Substitutions in an antibody Fv against a cold-shock protein

The target is a cold-shock protein, a member of a family of small proteins that bind single-stranded nucleic acids. The site is an aromatic face of its beta sheet, bordered by lysine-bearing loops.

Target sequence, possibly a single domain of the protein: MATGTVKWFNNQKGYGFIEPDDGGADVFVHISAVEKAGMSTLREGQKISFDVQQDPKKGKSSATNLKEAA

Starting Fv: VH: QVQLQQPGADLVRPGVSVKLSCKASGYISARDDINWVKQRPGQGLEWIGMIHLGTGAARLSQKFKDKATLTVDKSSSTAYMQLSSPTSEDSAVYYCARSEERETYFDYWGQGTLVTVSA VL: DIVLTQSPASLTVSLGQRATISCRASKSVLDKGINLLEWYQQKPGQPPKLLIYRASNLQSGIPARFSGSGSRTDFTLTINPVEADDVATYYCQQGVASPTTFGGGTKLEIK

Predicted complex (target, then binder):
Amino acid sequence: MATGTVKWFNNQKGYGFIEPDDGGADVFVHISAVEKAGMSTLREGQKISFDVQQDPKKGKSSATNLKEAA
Amino acid sequence: QVQLQQPGADLVRPGVSVKLSCKASGYISARDDINWVKQRPGQGLEWIGMIHLGTGAARLSQKFKDKATLTVDKSSSTAYMQLSSPTSEDSAVYYCARSEERETYFDYWGQGTLVTVSA
Amino acid sequence: DIVLTQSPASLTVSLGQRATISCRASKSVLDKGINLLEWYQQKPGQPPKLLIYRASNLQSGIPARFSGSGSRTDFTLTINPVEADDVATYYCQQGVASPTTFGGGTKLEIK
């Protein structure tokens, strides 16, 4: 479970990036994860909690289990 | 400067899947998208979908969800579009085009691949 | 889907004259204060070429005689003065909604 701030999200493209609070690399977020969390979009500057799912074959990580942070 | 290289032509038999390539070079980022656009002879432009180069995440227009599959080979910076079960309706020029991270306009285009599905 | 309707379908102008091409969207293309509408030029046998992005911004390397204007649903590409090199088909495109869509095109000819 991590927290961060939405750096940007583009609904037309269907993805964006989250800047983690711990200062790590930006985390990719796909619109399918946003929709699964019951949201239609993310806003730049939105605080959010998430899990980081890694894909060892691609060396990239993505956000899952999104929740709005309080 | 970005360059997108596409083969000039491909002759395809009906029903035999074809895989089109788009090799990106120059100042291209893993955060950029490659878009695919169809143009039938004498006709307008139709967006098929896009793929994110760094993650391989793809988005297709609903019209093409059962026709096209988008993939990427990161090691060669090459995007691919596979057309399944081609018919004469799939005979067209297929362009690939770059959109920068966060942008939705297409600033660099490949020369296009002419796909001809034989009758 | 957002439908973009271009008018006229074709026009013929004299060298040195002004050409005006209209693009009308079925829904607003305004997103967070920015009109996500583009103009492309396409010559026969060539890919489209970006002219104008976000309604009014001239792409690097494009002559200043091309300009774009408009807001929300009504947009105009202006070519002034028209030169022989401008013989082409012009397309508008919206980037606010998925799928991104194009207008039907406007063919410009020189008499």
């Amino acid at each position: 479970m991590a927290t961060g701030t939405v750096k940007w999200f583009n609904n037309q493209k269907g993805y964006g990036f989250i800047e983690p609070d711990d200062g790590g690399a930006d985390v990719f977020v796909h619109i399918s994860a946003v929709e699964k969390a019951g949201m239609s979009t993310l806003r730049e500057g939105q605080k959010i909690s998430f899990d980081v799912q890694q894909d060892p074959k691609k060396g990239k990580s993505s956000a899952t289990n999104l929740k709005e942070a309080a | 400067q970005v360059q997108l290289q596409q083969p000039g032509a491909d002759l395809v038999r009906p029903g035999v899947s074809v895989k089109l390539s788009c090799k990106a070079s120059g100042y291209i980022s893993a955060r950029d998208d490659i878009n695919w656009v169809k143009q039938r002879p004498g006709q307008g432009l139709e967006w098929i979908g896009m793929i994110h180069l760094g993650t391989g995440a793809a988005r297709l227009s609903q019209k093409f969800k059962d026709k096209a599959t988008l993939t990427v080979d990161k090691s060669s910076s090459t995007a691919y579009m596979q057309l399944s079960s081609p018919t004469s309706e799939d005979s067209a020029v297929y362009y690939c085009a770059r959109s920068e991270e966060r942008e939705t306009y297409f600033d660099y285009w490949g020369q296009g691949t002419l796909v001809t599905v034989s009758a | 889907d957002i439908v973009l309707t271009q008018s006229p379908a074709s026009l013929t102008v004299s060298l040195g004259q002004r050409a005006t091409i209209s693009c009308r969207a079925s829904k607003s293309v305004l997103d967070k204060g920015i009109n996500l509408l583009e103009w492309y030029q396409q010559k026969p046998g060539q890919p489209p070429k970006l002219l104008i992005y976000r309604a009014s911004n001239l792409q690097s390397g494009i002559p200043a005689r091309f300009s774009g204007s408009g807001s929300r649903t009504d947009f105009t590409l202006t070519i002034n003065p028209v030169e022989a090199d401008d013989v082409a088909t012009y397309y508008c495109q919206q980037g606010v909604a998925s799928p991104t869509t194009f207008g039907g095109g406007t063919k410009l000819e020189i008499k």

The target's strands present Trp8, Tyr15, Phe17, Phe28, His30 and Lys60, its loops add Asn11, Gln12, Lys13, Glu44 and Lys58, and Ile31 lies in a helix. Binder residues are marked VH or VL, and unmarked residues belong to the target. Numbering is sequential along each chain and follows no antibody scheme.

Every structure and outcome here is a computed prediction, not a laboratory measurement. Each trial alters the best design so far, called the parent sequence, and is compared with it. Only improvements are carried forward.

1. Q: In CDR-H1, VH Asp33 forms a salt bridge with Lys13 and both hydrogen-bonds to and rests against Tyr15. In CDR-H3, VH Glu101 lies against Trp8. What do VH p.Asp33Leu and VH p.Glu101Phe do together? A: The modelled interaction gets much weaker, and no reliable binding arrangement emerges. Leucine cannot supply the aspartate's polar bonds, a plausible cause, although either substitution could be responsible.

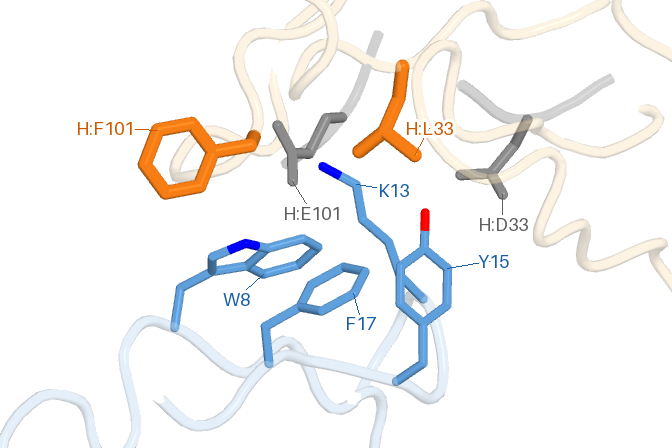
VH p.Asp33Leu and VH p.Glu101Phe with Trp8, Lys13, Tyr15 and Phe17, showing old side chains in gray, new ones in orange and target residues in blue. Here and below, any dashes link polar atoms that lie close in one sampled model; the text follows the consensus of the predictions, so the two can differ.

2. Q: VH Arg102 in CDR-H3 leans on Trp8 and pairs with the charge of Glu44. How does VH p.Arg102Lys fare? A: Predicted binding is about the same, so the parent sequence stays. Lysine keeps the Trp8 contact and trades the salt bridge for a backbone hydrogen bond with Asn10. VH His52 shifts from Phe28 to Phe17, and VH Arg59 meets Lys13. The Glu44 bridge appears replaceable.

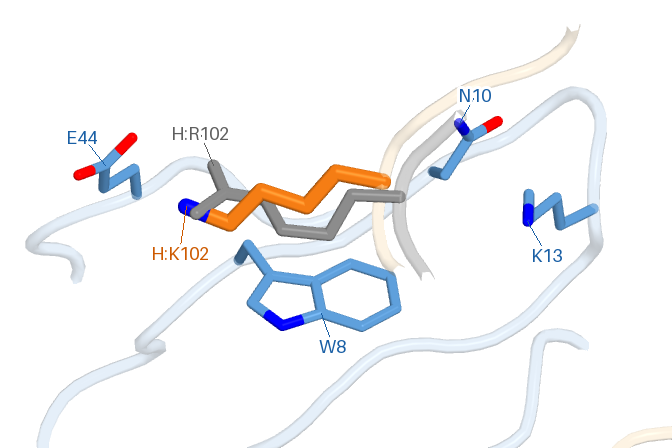
VH p.Arg102Lys with Trp8, Asn10, Lys13 and Glu44.

3. Q: VH Ala57 in CDR-H2 sits against Phe28, and VL Ser98 in CDR-L3 against Gln12. What follows from VH p.Ala57Ile with VL p.Ser98Arg? A: The variant is a poorer predicted binder and cannot be placed on the target with confidence. Both side chains grow, so crowding at either position is possible.

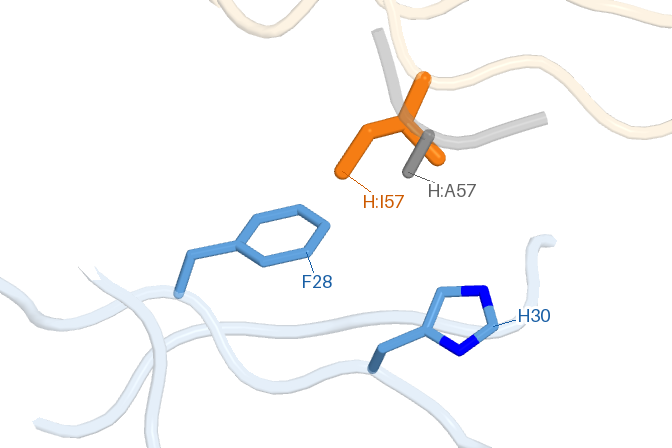
VH p.Ala57Ile beside Phe28 and His30.

4. Q: VH Ala57 contacts Phe28, while VL Thr100 in CDR-L3 only grazes Gln12. What about VH p.Ala57Glu with VL p.Thr100Ile? A: This pair is expected to reduce affinity, and it leaves the geometry uncertain. A carboxylate may be costly to bury against a phenyl ring, but the VL substitution could also contribute.

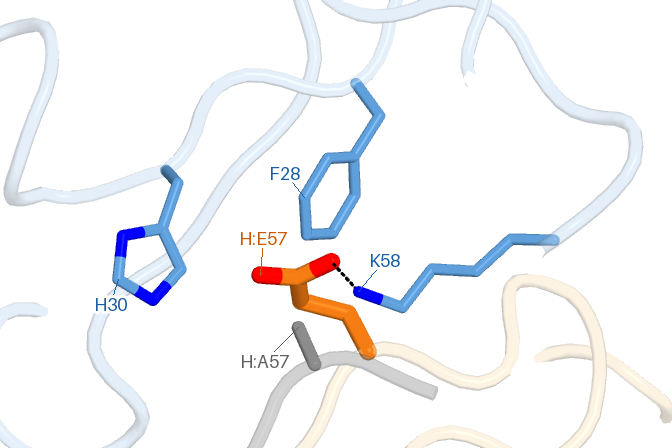
VH p.Ala57Glu with Phe28, His30 and Lys58.

5. Q: VL Gly95 and VL Thr100, both in CDR-L3, each just brush Gln12. How does the design respond to VL p.Gly95Lys and VL p.Thr100Ile? A: It becomes a far poorer predicted binder, with no dependable pose. The loop may lack room for the added bulk or need glycine's backbone freedom.

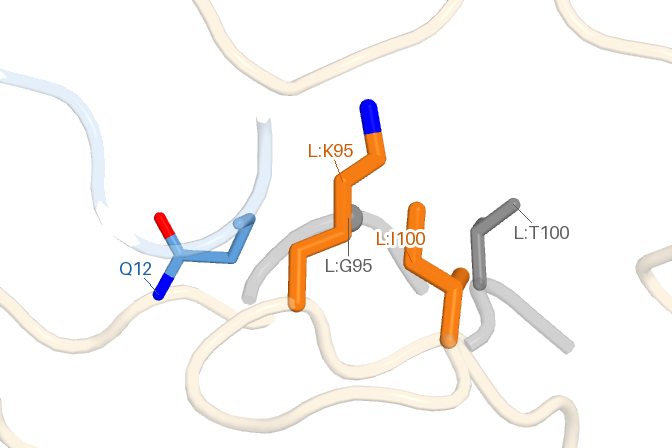
VL p.Gly95Lys and VL p.Thr100Ile near Gln12.

6. Q: VH Ala57 rests on Phe28, and VL Ala97 in CDR-L3 scarcely reaches Gln12. What is the effect of VH p.Ala57Val with VL p.Ala97Ser? A: The modelled interaction holds roughly level, and neither substitution is kept. Both new residues make their predecessors' contacts, though backbone hydrogen bonds between VH Lys74 and Lys58 and between VH Glu100 and Lys13 disappear. A small nonpolar side chain seems acceptable beside Phe28.

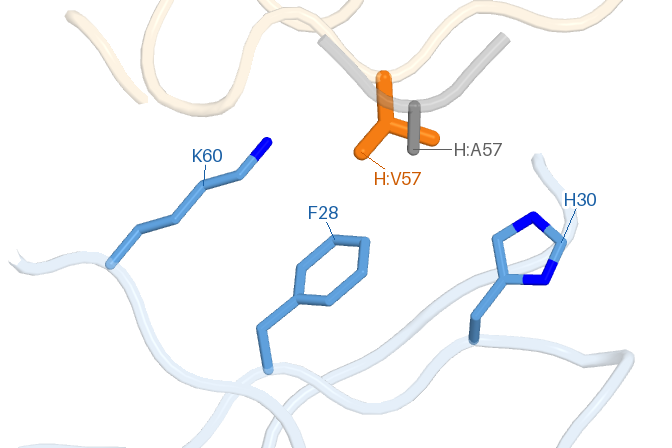
VH p.Ala57Val with Phe28, His30 and Lys60.

7. Q: VH Asp33 bonds to Lys13 and Tyr15, and VH Arg102 engages Trp8 and Glu44. What happens with VH p.Asp33Thr and VH p.Arg102Thr? A: A large reduction in affinity is expected, and no trustworthy pose is found. Threonine is uncharged, so neither salt bridge can survive. Since trial 2 gives up the Glu44 bridge at little cost, the Lys13 bridge is the stronger suspect.

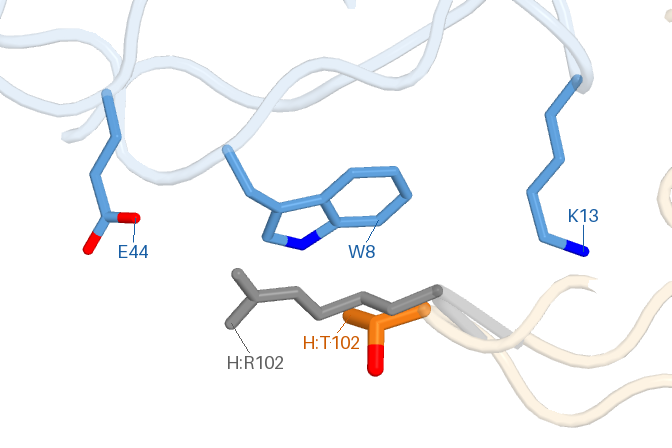
VH p.Arg102Thr with Trp8, Lys13 and Glu44.

8. Q: VH Thr55 in CDR-H2 touches Phe28 and shares a backbone hydrogen bond with Lys58. What does VH p.Thr55Tyr do? A: The modelled interaction gets stronger, and this becomes the parent sequence. Tyrosine lies against Phe17, Phe28 and Lys60, while VH Ala57 gains His30 and VH Arg59 gains Gly14. The hydrogen bonds to Lys58 go, and VH Arg31 leaves both its salt bridge with Asp26 and the like charge of Lys7. Covering exposed phenylalanines with a broad ring probably outweighs the lost polar bonds.

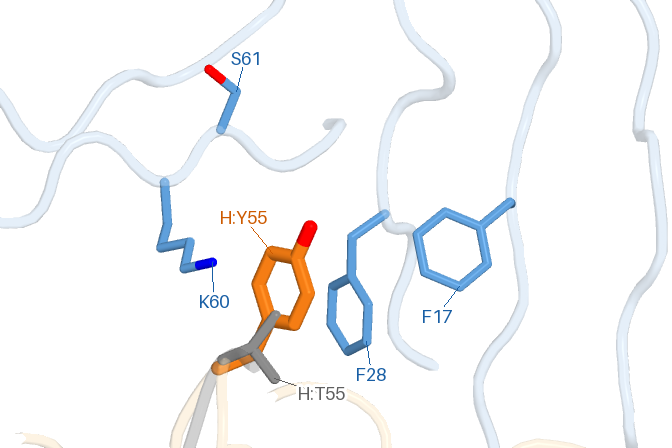
VH p.Thr55Tyr with Phe17, Phe28, Lys60 and Ser61.

9. Q: VH Gly54 in CDR-H2 has marginal contact with Lys60, and VL Ser98 lies against Gln12. How do VH p.Gly54Asp and VL p.Ser98His fare? A: They are expected to enhance affinity, and both join the parent sequence. The aspartate forms a salt bridge with Lys60 and the histidine keeps the Gln12 contact, although framework VH Lys74 now sits near the like charge of Lys60. The new charge pair is a likely reason, but its effect is not isolated.

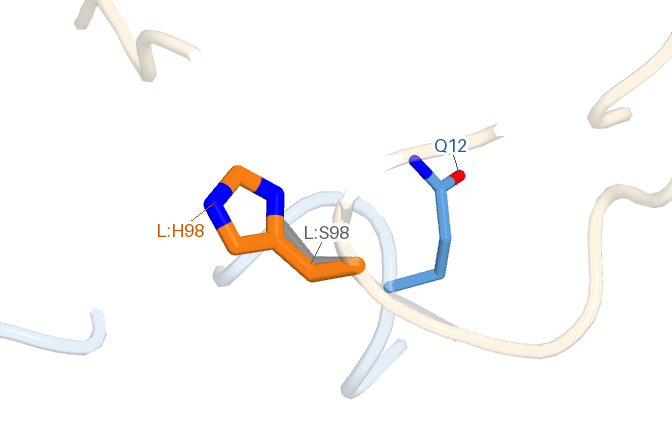
VL p.Ser98His beside Gln12.

10. Q: VH Asp33 holds Lys13 and Tyr15, and VH Ser99 in CDR-H3 also hydrogen-bonds to Lys13. What comes of VH p.Asp33Glu with VH p.Ser99His? A: The result is a much poorer predicted binder. The new side chains retain those bonds, yet backbone hydrogen bonds are lost from VH Glu100 to Lys13 and from VH Glu101 to Lys13 and Tyr15. VH Glu101 gains a hydrogen bond to Trp8, and VH Arg31 returns to Asp26 and Lys7. Larger residues may distort the close fit around Lys13 even when their chemistry suits it.

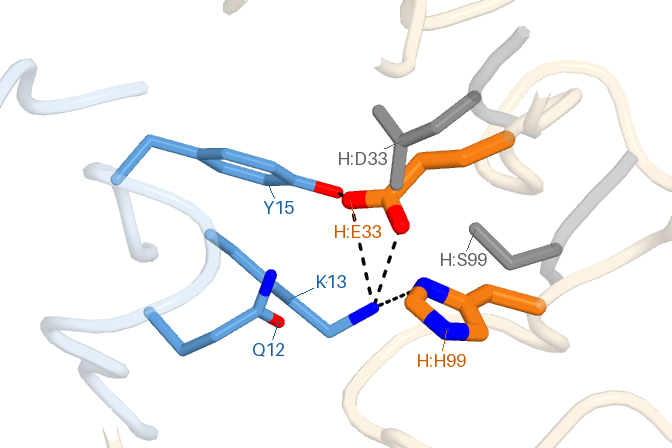
VH p.Asp33Glu and VH p.Ser99His with Gln12, Lys13 and Tyr15.

11. Q: VH His52 in CDR-H2 presses against Tyr15, and VL His98 against Gln12. What do VH p.His52Val and VL p.His98Gly do? A: The modelled interaction weakens sharply, leaving no credible arrangement to inspect. Each substitution removes a ring from the interface, so lost packing is a reasonable guess.

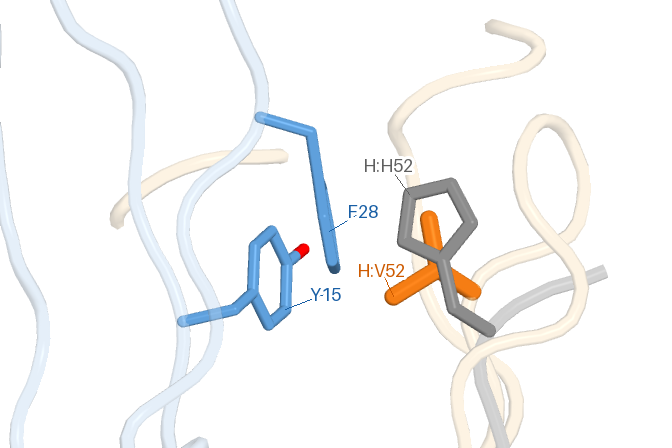
VH p.His52Val with Tyr15 and Phe28.

12. Q: VH Arg59 in CDR-H2 hydrogen-bonds to the backbone of Asn11 and Gln12 and touches Gly14. VH Glu103 in CDR-H3 has a backbone hydrogen bond with Lys13. What follows from VH p.Arg59Ser and VH p.Glu103Asp? A: Expected affinity falls steeply, and the Fv's placement is unresolved. Serine is probably too short to reach the target loop, and the aspartate may also unsettle CDR-H3.

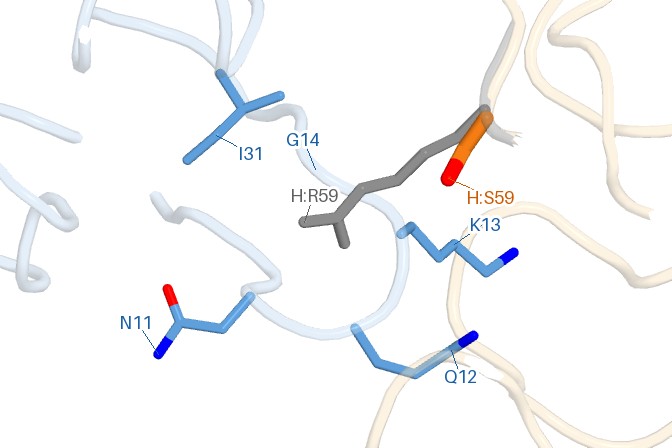
VH p.Arg59Ser, laid onto the pose of the parent sequence, with Asn11, Gln12, Lys13, Gly14 and Ile31.

13. Q: VH Arg102 now contacts just Trp8, and VL Thr100 skims Gln12. How does VH p.Arg102Thr with VL p.Thr100Val compare? A: Predicted affinity is essentially unchanged, and the parent sequence stands. VH Thr102 leaves Trp8 and only grazes Lys13, while VL Val100 settles against Gln12. Hydrogen bonds from VH Ser99 to Lys13 and VH Glu101 to Tyr15 drop out. Gains may offset losses, but this tolerance further implicates VH p.Asp33Thr in trial 7.

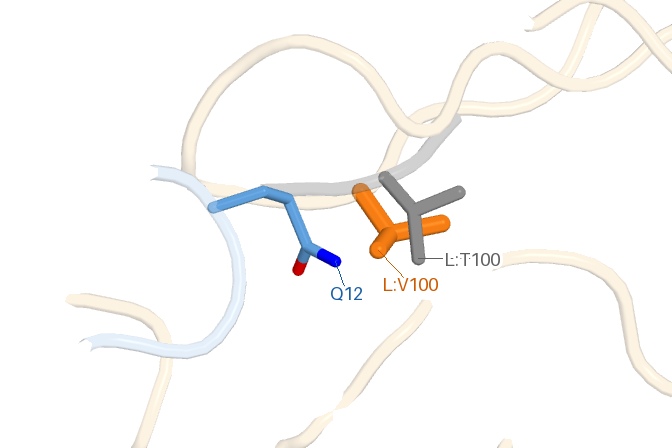
VL p.Thr100Val beside Gln12.

14. Q: VL Gly95 makes only glancing contact with Gln12. What does VL p.Gly95Arg do alone? A: It gives a poorer predicted binder. Arginine engages Gln12 no more than glycine does, and VH Glu101 loses its backbone hydrogen bond with Tyr15. A side chain here may disturb the neighboring CDR-H3, which would also fit trial 5.

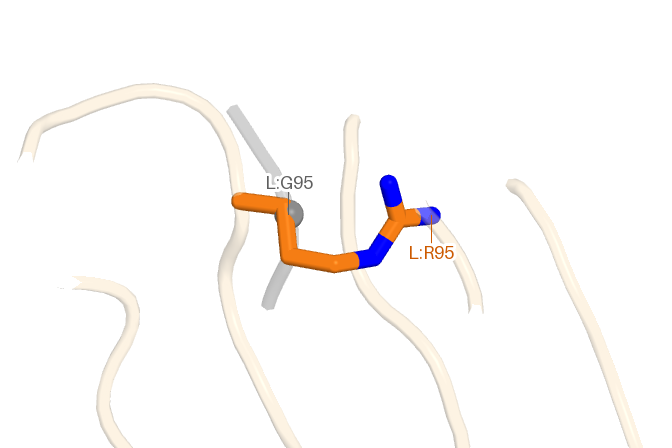
VL p.Gly95Arg, with no target residue near enough to be drawn.

15. Q: VH Asp33 bonds to Lys13 and Tyr15, and VL Gly95 brushes Gln12. What results from VH p.Asp33Gly with VL p.Gly95Asn? A: The modelled interaction gets weaker. VH Gly33 has no lasting target contact, VL Asn95 hardly reaches Gln12, and VH Glu101 stops packing against Tyr15. New contacts of VH His52 with Phe28, VH Arg59 with Ile31 and VH Thr104 with Lys13 apparently fail to compensate. Both substitutions may carry a cost.

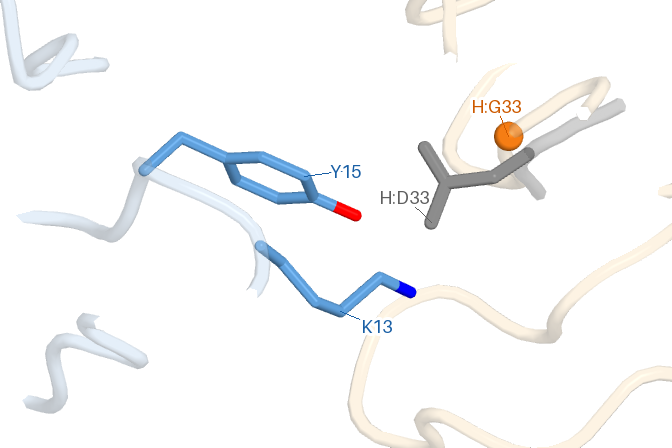
VH p.Asp33Gly with Lys13 and Tyr15.

16. Q: VH Arg102 lies along Trp8. How does VH p.Arg102Phe fare? A: It is expected to reduce affinity. Phenylalanine still meets Trp8, and VH Lys74 is no longer close to Lys60, so the contacts do not explain the decline.

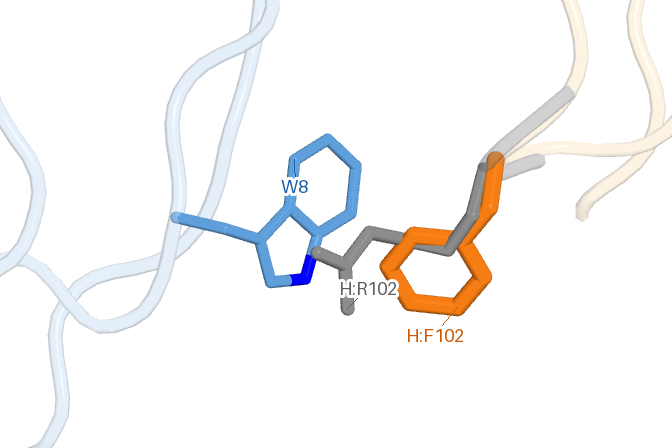
VH p.Arg102Phe beside Trp8.

17. Q: VH Arg59 bonds to the backbone of Asn11 and Gln12 and touches Gly14, while VL Val96 in CDR-L3 grazes Gln12. What happens with VH p.Arg59Tyr and VL p.Val96Thr? A: The variant is a better predicted binder and becomes the parent sequence. Tyrosine spreads across Gln12, Lys13, Gly14 and Ile31, and the threonine stays peripheral. The arginine's hydrogen bonds go, as do the backbone bonds of VH Glu101 with Lys13 and Tyr15. Broader packing plausibly explains the gain, though neither substitution is tested alone.

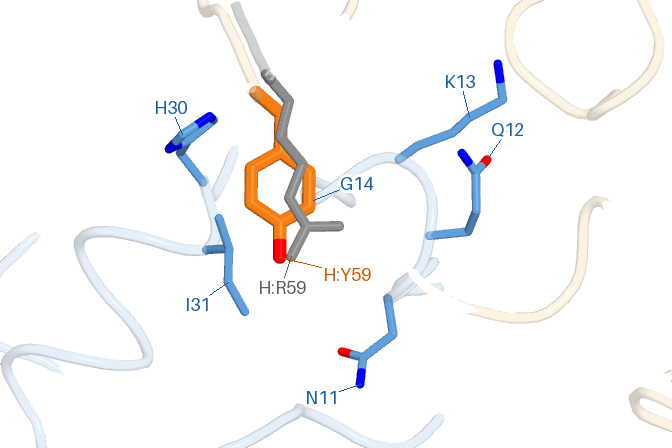
VH p.Arg59Tyr with Asn11, Gln12, Lys13, Gly14, His30 and Ile31.

18. Q: VH Asp54 rests against Lys60 in a salt bridge, and VH Glu101 contacts Trp8 and Tyr15. What is the effect of VH p.Asp54Lys with VH p.Glu101Tyr? A: The modelled interaction gets far weaker. VH Lys54 scarcely contacts Lys60, VH Tyr101 meets Trp8 and Phe17 but not Tyr15, and VL His98 loses Gln12. Reversing the charge beside Lys60 probably hurts, although the tyrosine may share the blame.

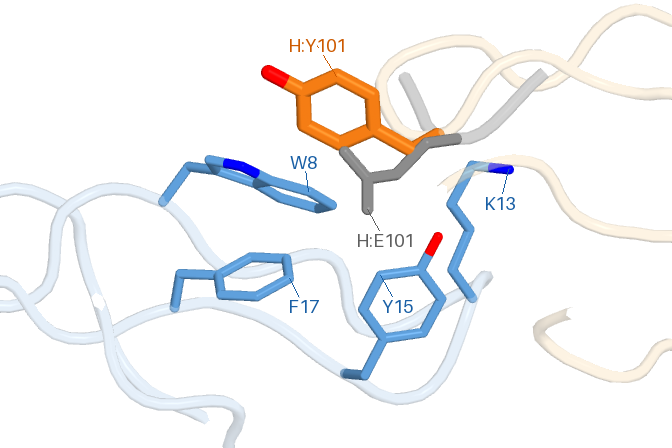
VH p.Glu101Tyr with Trp8, Lys13, Tyr15 and Phe17.

The best design comes from trial 17 and carries VH p.Gly54Asp, VH p.Thr55Tyr, VH p.Arg59Tyr, VL p.Val96Thr and VL p.Ser98His. It is a far better predicted binder than the starting Fv, with an interface modelled at moderate confidence.

Final Fv: VH: QVQLQQPGADLVRPGVSVKLSCKASGYISARDDINWVKQRPGQGLEWIGMIHLDYGAAYLSQKFKDKATLTVDKSSSTAYMQLSSPTSEDSAVYYCARSEERETYFDYWGQGTLVTVSA VL: DIVLTQSPASLTVSLGQRATISCRASKSVLDKGINLLEWYQQKPGQPPKLLIYRASNLQSGIPARFSGSGSRTDFTLTINPVEADDVATYYCQQGTAHPTTFGGGTKLEIK

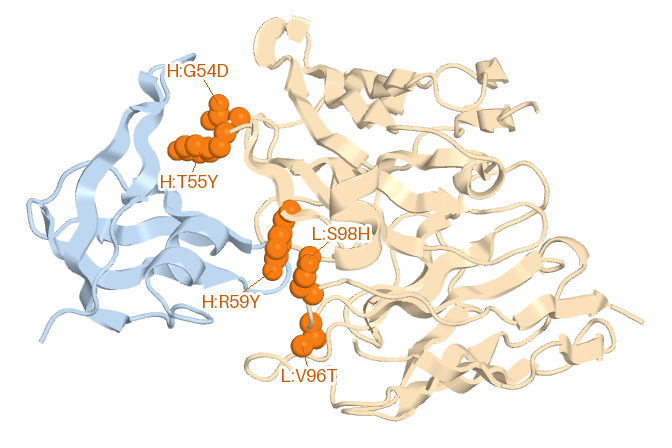
The whole final complex, with the target in pale blue, the binder in pale orange and side chains that differ from the start as orange spheres.

Against this target, the predictions favor a snug polar pocket for Lys13, built from VH Asp33, a small VH Ser99 and the CDR-H3 backbone. They also favor broad packing from CDR-H2: VH Tyr55 over Phe17 and Phe28, VH Tyr59 across the Gln12 loop and Ile31, and VH His52 against Tyr15, with an acidic VH Asp54 facing Lys60. Among the gains, only that of VH Tyr55 is isolated. A small nonpolar residue suits VH position 57, and VL His98 provides contact with Gln12.

The predictions argue against replacing VH Asp33, even with glutamate, and against a positive charge at VH position 54 or an aromatic ring at VH position 101, though all of that evidence comes from paired substitutions. Single substitutions warn against phenylalanine at VH position 102, where lysine is tolerated, and against arginine at VL position 95, which is best left as glycine.